Interviewer: The target is a DUF1659 domain-containing protein from Clostridiaceae bacterium 14S0207, possibly just one domain of it, and the binder is a nanobody.

Target sequence: MAIENVVIKTKLKIEYTDGYNEKTGEEIIKTRDYGNIKASAKNEDLYDVAHAMSSVMAAPTHGYLRCDESELLKGDE

Starting nanobody: EVQLQESGGGLVQAGGSLRLSCAASGRTSGITVMGWFRQAPGKEREFVAEISAINGNTYYADSVKGRFTISRDNAKNTVYLQMNSLKPEDTAVYYCAAVVRGYGYERYWGQGTQVTVSS

The two are predicted to dock like this:
């Protein structure tokens, strides 16, 4: 049987500016992480949620990430 | 690999207005935020305003809130800084900045445009 990729953990992250390096002026990027998301959640729905949440954040938004952690499993033997 | 070209600086009376422009070229597809910083003689470069390409939200330093407005022309990869009610303390070189997503985040700077506000 083929090896299967089974998502066991899903997070949504919003990347945002958390300050600036005083010497270079470069942005310090952090994430706000949201767990307890079903692996079956659709990308479009996660995007819409992230977009809505980011719209009320006080810091510049740099992106939305879906982070899946997967287990590699051998199917029925 | 992103180039930024500022324009619109100059000399203006206190209370006057200027509009700065910054056009981005090169590999612009990864730009996440664009904005403006400024540096007065003898001082460190400071944040002025930014706009997110992701959600369109704008962010301002306290010293410019209510007087400056940042906006973006998505079709042209260009950002603008409308500076109203200018004060002598706004005198500085204004730098366009862009943040680009790659392996991490890289910041690119323009060459700067001088803004001088006379009393």
């Amino acid at each position: 049987m083929a090896i299967e990729n089974v998502v066991i953990k899903t997070k949504l992250k919003i990347e945002y500016t958390d300050g600036y390096n005083e010497k270079t002026g470069e942005e310090i990027i952090k994430t706000r992480d949201y767990g307890n998301i079903k692996a079956s959640a659709k990308n479009e729905d996660l995007y819409d949620v992230a977009h809505a949440m980011s719209s009320v954040m006080a810091a510049p938004t740099h992106g939305y990430l879906r982070c899946d952690e997967s287990e590699l499993l051998k199917g029925d033997e | 690999e992103v180039q930024l070209q500022e324009s619109g600086g100059g000399l203006v009376q206190a209370g006057g207005s200027l509009r700065l422009s910054c056009a981005a070229s090169g590999r612009t597809s990864g730009i996440t935020v664009m904005g403006w910083f400024r540096q007065a003689p003898g001082k460190e470069r400071e944040f002025v305003a930014e706009i997110s390409a992701i959600n369109g939200n704008t962010y301002y330093a306290d010293s410019v809130k209510g007087r400056f407005t940042i906006s973006r022309d998505n079709a042209k990869n260009t950002v603008y800084l409308q500076m109203n009610s200018l004060k002598p303390e706004d005198t500085a070189v204004y730098y366009c900045a862009a943040v680009v997503r790659g392996y991490g985040y890289e910041r690119y700077w323009g060459q700067g445009t001088q803004v001088t506000v006379s009393s």

Where is the site?

Designer: Numbering each chain sequentially, without an antibody scheme, it covers the target's strands bearing Glu15, Tyr20, Glu27 and His62, the loop from Met57 to Thr61, and a helix bearing Ser54. All structures and binding outcomes here are computer predictions, not measurements. Each variant is built on and compared with the template, the best design so far.

Interviewer: In the binder's CDR1, Thr32 hydrogen-bonds to target His62 and rests against it. Is T32V bad news for binding?

Designer: Very bad news, as predicted: no reliable pose emerges. Valine has threonine's shape without its hydroxyl, so that hydrogen bond probably matters.

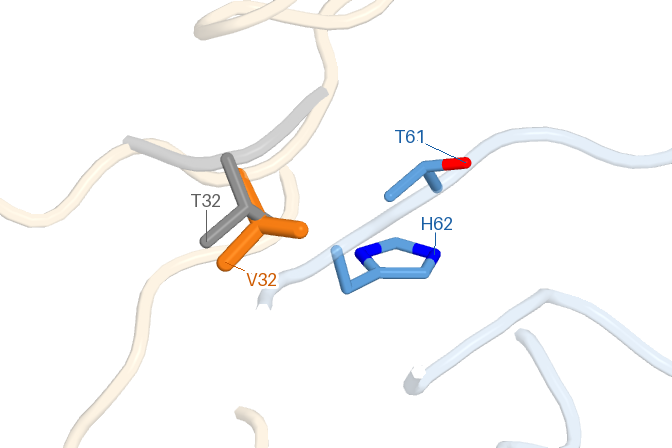
T32V overlaid on the template's pose near target Thr61 and His62, with the old side chain gray, the new orange and target residues blue. Here and below, any dashes link polar atoms that lie close in one sampled model; the text follows the consensus of the predictions, so the two can differ.

Interviewer: Does T32I, replacing that same His62 partner, push affinity up or down?

Designer: Down, in the model. Isoleucine touches target His62 without hydrogen-bonding, again suggesting the hydroxyl is useful. The contacts don't explain why it fares less badly than valine.

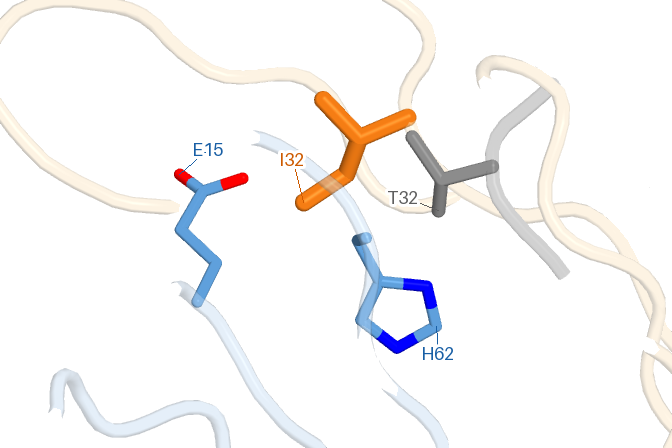
T32I with target Glu15 and His62.

Interviewer: In CDR2, binder Asn55 hydrogen-bonds to target Ser54 and Thr61. Is N55L beneficial, detrimental or neutral?

Designer: Predicted to be severely detrimental, with no credible pose. Leucine is similar in size but cannot replace the amide's hydrogen bonds, which likely anchor this loop.

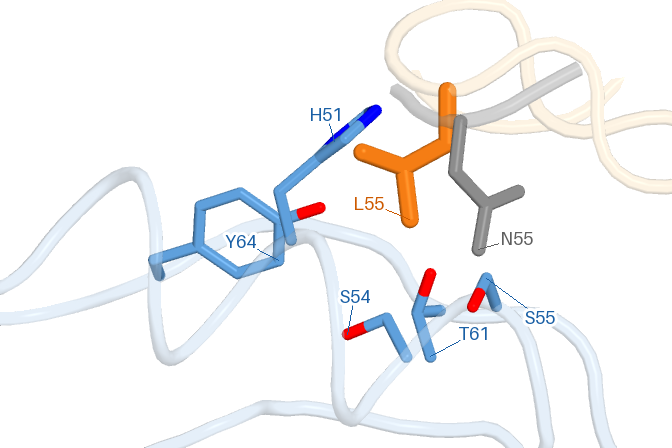
N55L with target His51, Ser54, Ser55, Thr61 and Tyr64.

Interviewer: Binder Asn57 hydrogen-bonds to the backbone of target Ser55. Is N57R deleterious?

Designer: No, it is predicted to be advantageous and becomes the template. Arginine bonds to the target's Met57 backbone and lies along Ala58, Ala59 and Pro60. Its long stem and polar tip seem to suit a loop offering both nonpolar surface and exposed backbone.

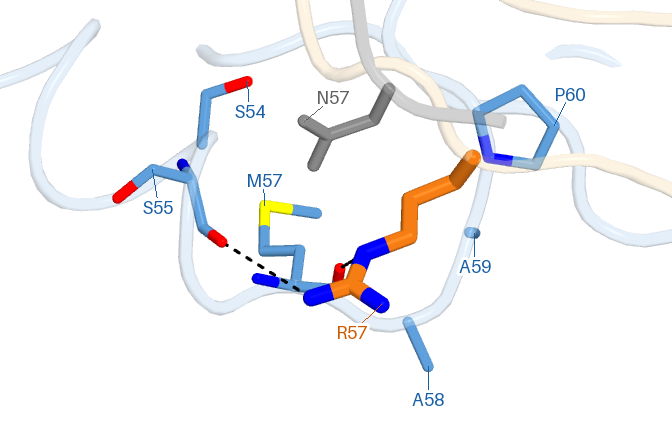
N57R with target Ser54, Ser55 and Met57 through Pro60.

Interviewer: Binder Asn55 now bonds to the backbone of target Ser54, Ala59 and Thr61, while Arg107 in CDR3 forms a salt bridge with target Glu27. Would N55Y with R107K raise or lower binding?

Designer: Lower it sharply, most likely; the model finds no convincing pose. I suspect the bulky tyrosine, given leucine's result there, but this variant cannot separate the two mutations.

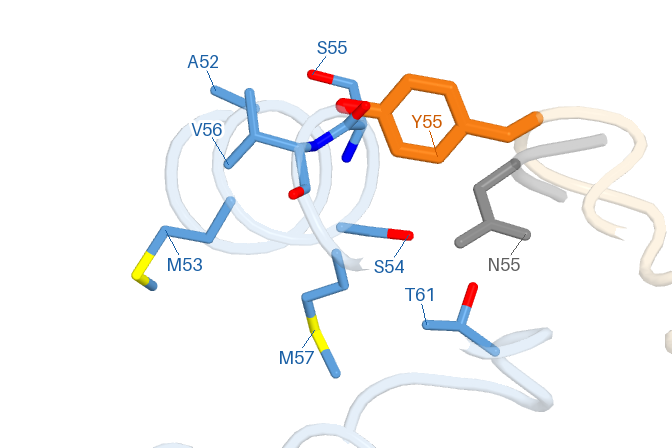
N55Y overlaid on the template's pose near target Ala52 through Met57 and Thr61.

Interviewer: Binder Val33, in CDR1, leans on target His62. Does V33A leave binding better or worse?

Designer: Neither; predicted binding is about equal, so the template stays. Alanine only grazes His62, while binder Thr32 gains a hydrogen bond to it, perhaps compensating.

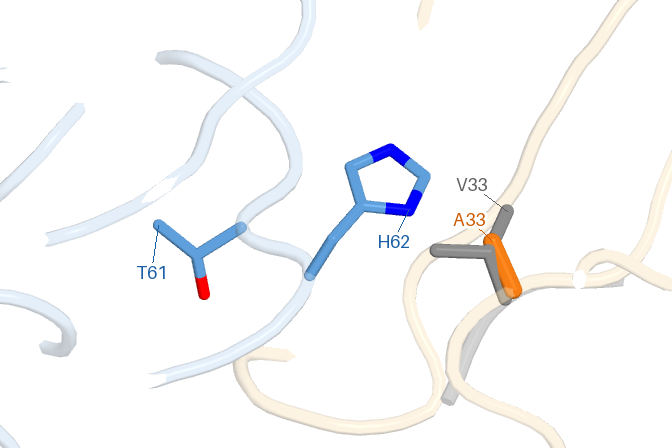
V33A with target Thr61 and His62.

Interviewer: Binder Arg57 bonds to the target's Met57 backbone and covers Ala58 through Pro60. Is R57V bad news?

Designer: Yes, predicted binding falls. Valine still meets target Ala59 and Pro60 but loses Ala58 and the hydrogen bond. It is probably too short and nonpolar to do both jobs.

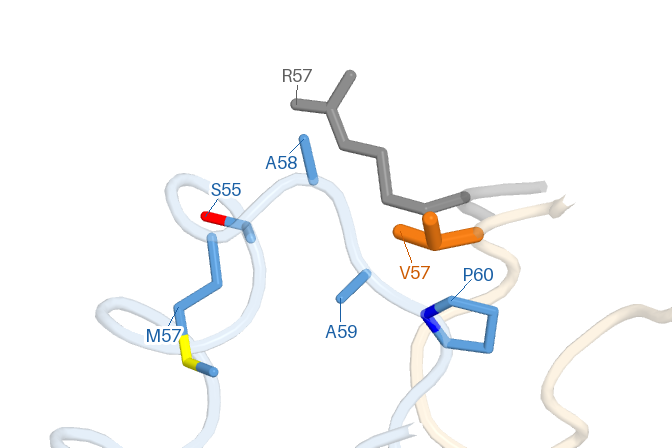
R57V with target Ser55 and Met57 through Pro60.

Interviewer: Back to binder Val33, against target His62. Which way does V33N push affinity?

Designer: Far down, by prediction, with no dependable pose. Since alanine is tolerated, lost bulk is an unlikely cause; a polar amide may be hard to accommodate here.

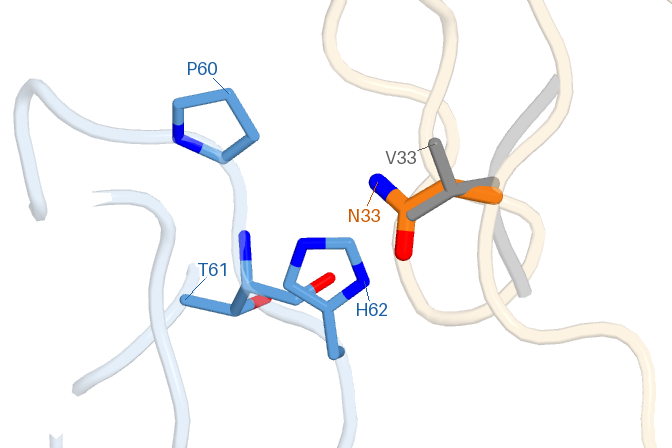
V33N with target Pro60, Thr61 and His62.

Interviewer: Binder Ser52, in CDR2, sits against target Pro60 and hydrogen-bonds to the Thr61 backbone. How would you label S52T?

Designer: Strongly detrimental in the model, which cannot settle on a pose. Threonine keeps a hydroxyl, so its extra methyl may crowd the loop or misdirect the bond.

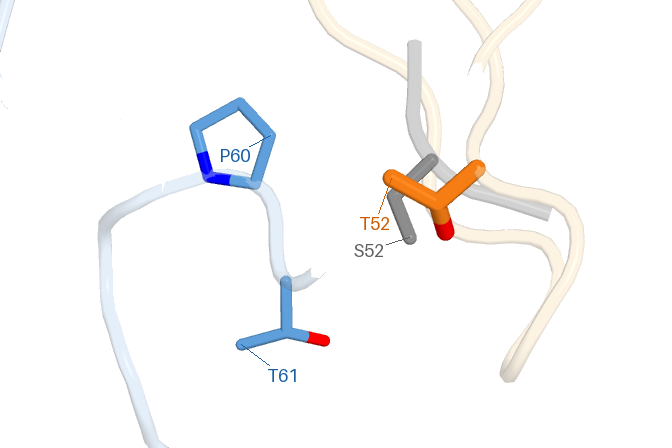
S52T with target Pro60 and Thr61.

Interviewer: Is S52L, replacing that same serine beside target Pro60 and Thr61, deleterious?

Designer: Yes, severely so by prediction, again without a trustworthy pose. Leucine adds bulk and removes the hydroxyl. Both substitutions suggest room for only a small residue.

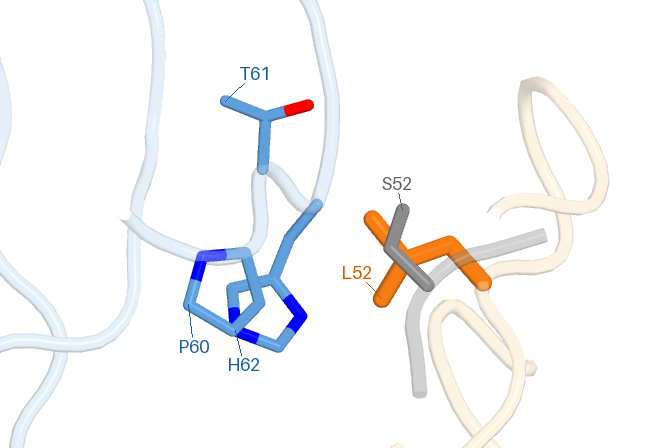
S52L with target Pro60, Thr61 and His62.

Interviewer: In CDR3, binder Tyr105 now only brushes target His62, and Arg107 pairs with target Glu27. Would Y105R with R107K raise or lower binding?

Designer: Raise it, the model says, and both mutations enter the template. Arg105 rests on target Ile29, and Lys107 keeps the salt bridge. Added positive charge plausibly suits this glutamate-rich face, though neither mutation can be credited alone.

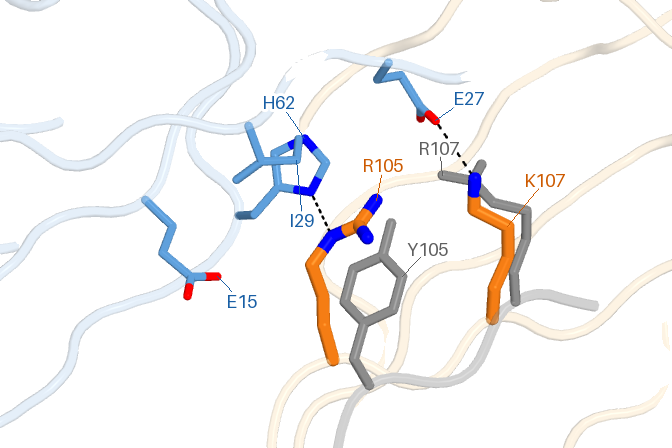
Y105R and R107K with target Glu15, Glu27, Ile29 and His62.

Interviewer: Binder Tyr59, in CDR2, lies across target Thr17, Gly19 and Pro60. Is binding better or worse with Y59P?

Designer: Worse, as modelled. Proline retains only Pro60, and binder Phe47 loses a backbone hydrogen bond to target Gly25. The aromatic ring seems to bridge the target's strand and loop.

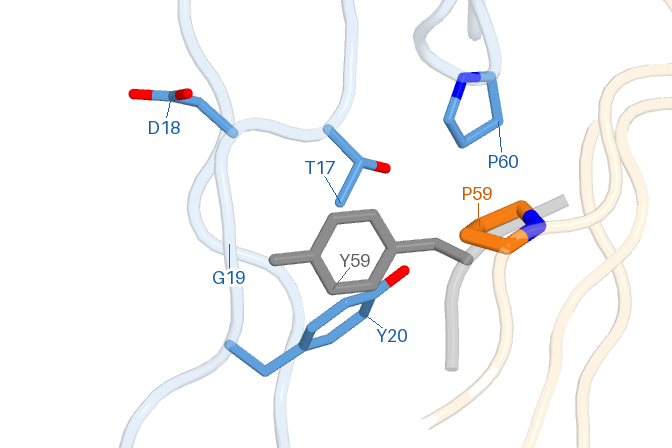
Y59P with target Thr17 through Tyr20 and Pro60.

Interviewer: Binder Glu50, in CDR2, hydrogen-bonds to target Thr17 and His62 but sits near Glu27, a like charge. Binder Arg101, in CDR3, pairs with target Glu15. Is E50S with R101K bad news?

Designer: Yes, the predicted loss is large. Ser50 bonds to target Glu27 instead of Thr17 and His62, and Lys101 keeps the Glu15 pairing, but binder Lys107 loses its salt bridge. The lost bonds may outweigh any relief from repulsion, although the blame cannot be divided between the mutations.

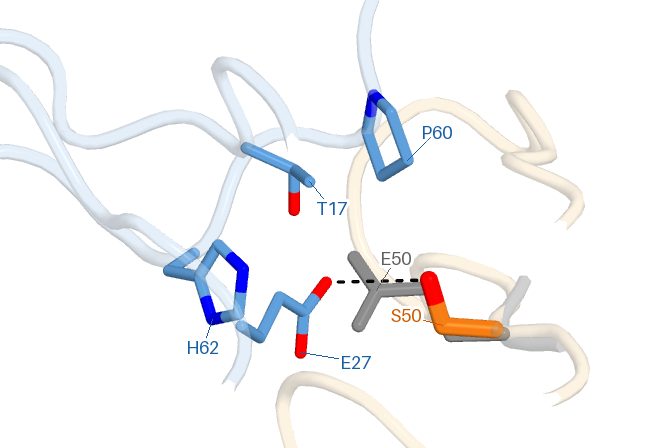
E50S with target Thr17, Glu27, Pro60 and His62.

Interviewer: Binder Arg57 spans the target's loop from Met57 to Pro60. Does R57W send affinity up or down?

Designer: Down, by prediction. Tryptophan bonds to the backbone of target Ser55 and Met57 and covers Met57 through Ala59, but misses Pro60. Of the residues tried, only arginine combines a backbone bond with Pro60 contact, which may explain its advantage; its charge could also help.

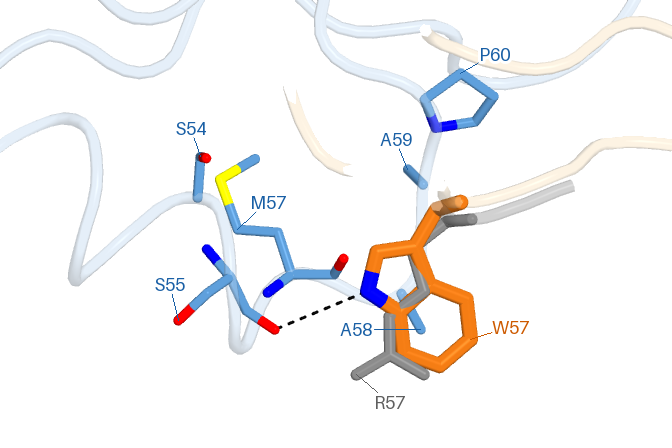
R57W with target Ser54, Ser55 and Met57 through Pro60.

Interviewer: Binder Tyr59 still covers target Thr17, Gly19 and Pro60. Which label fits Y59G?

Designer: Detrimental, as computed. Glycine scarcely reaches target Tyr20 and Pro60. Because flexible glycine and rigid proline both lose ground, the missing ring is the likeliest explanation.

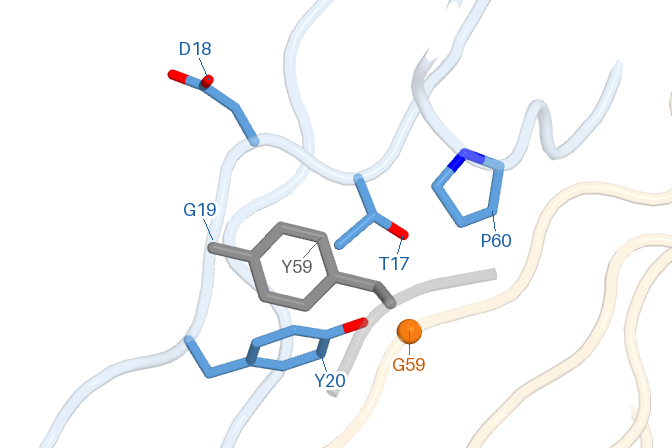
Y59G with target Thr17 through Tyr20 and Pro60.

Interviewer: Binder Ile54, in CDR2, nestles against target His62 and Tyr64. Is I54L deleterious?

Designer: No, it is a predicted gain and joins the template. Leucine touches the same two residues, while binder Arg101 gains contact with His62 and a bond to its backbone. Moving the side chain's branch outward may let its neighbors settle better.

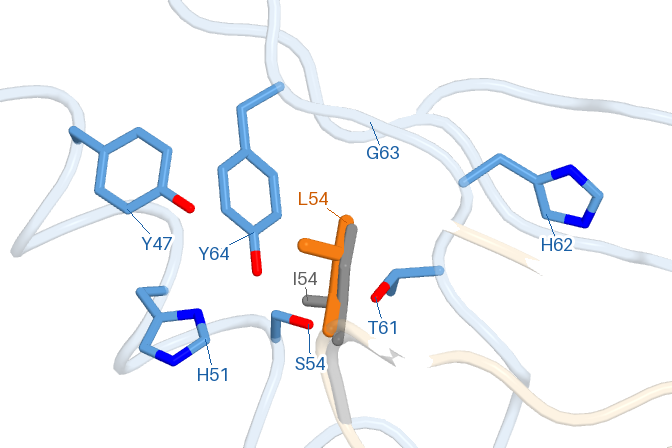
I54L with target Tyr47, His51, Ser54 and Thr61 through Tyr64.

Interviewer: With binder Leu54 against target His62 and Tyr64, would L54F raise or lower binding?

Designer: Lower it greatly, according to the prediction. Phenylalanine adds contact with target Gly63, but binder Thr32 and Arg101 both lose their bonds to the His62 backbone. The larger ring probably displaces them.

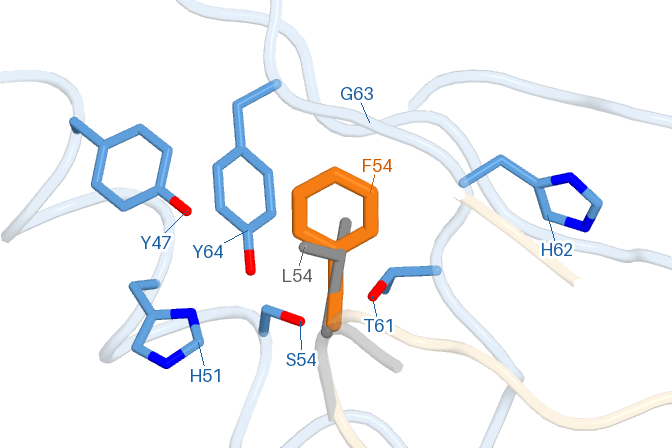
L54F with target Tyr47, His51, Ser54 and Thr61 through Tyr64.

Interviewer: Which design is best overall?

Designer: The one carrying I54L, N57R, Y105R and R107K. Its modelled interface is confident, and its predicted binding is far better than the starting nanobody's.

Final sequence: EVQLQESGGGLVQAGGSLRLSCAASGRTSGITVMGWFRQAPGKEREFVAEISALNGRTYYADSVKGRFTISRDNAKNTVYLQMNSLKPEDTAVYYCAAVVRGYGREKYWGQGTQVTVSS

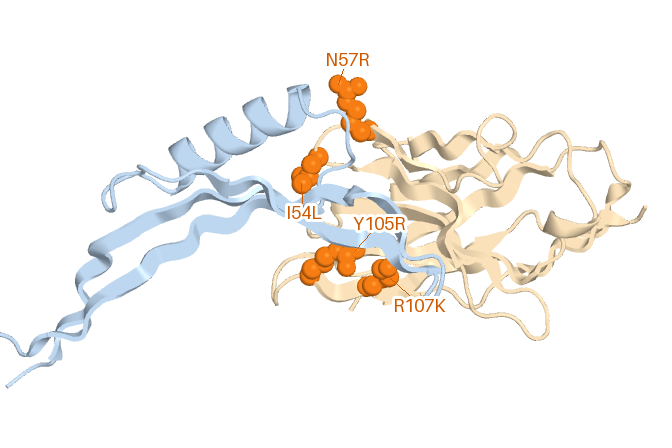
The final complex, with the target pale blue, the binder pale orange and side chains differing from the start as orange spheres.

Interviewer: What does this target want from a binder?

Designer: The predictions favor close contact around its His62 and the preceding loop. On the binder, that means threonine's hydroxyl at 32, a small nonpolar residue at 33, serine at 52, leucine at 54, asparagine's amide at 55, long-reaching arginine at 57 and tyrosine's ring at 59.

They also favor positive CDR3 residues facing the target's glutamates: in the final model, Arg101 pairs with Glu15, Arg105 with Glu27, and Lys107 with Glu26 and Glu27. Binder Glu50 and Arg101 look worth keeping, though they are only changed together.

They argue against replacing the hydrogen-bonding side chains at binder positions 32 and 55 with hydrophobic ones, placing an amide at 33, enlarging 52, putting a bulky aromatic at 54 or 57, shortening 57, or removing the ring at 59.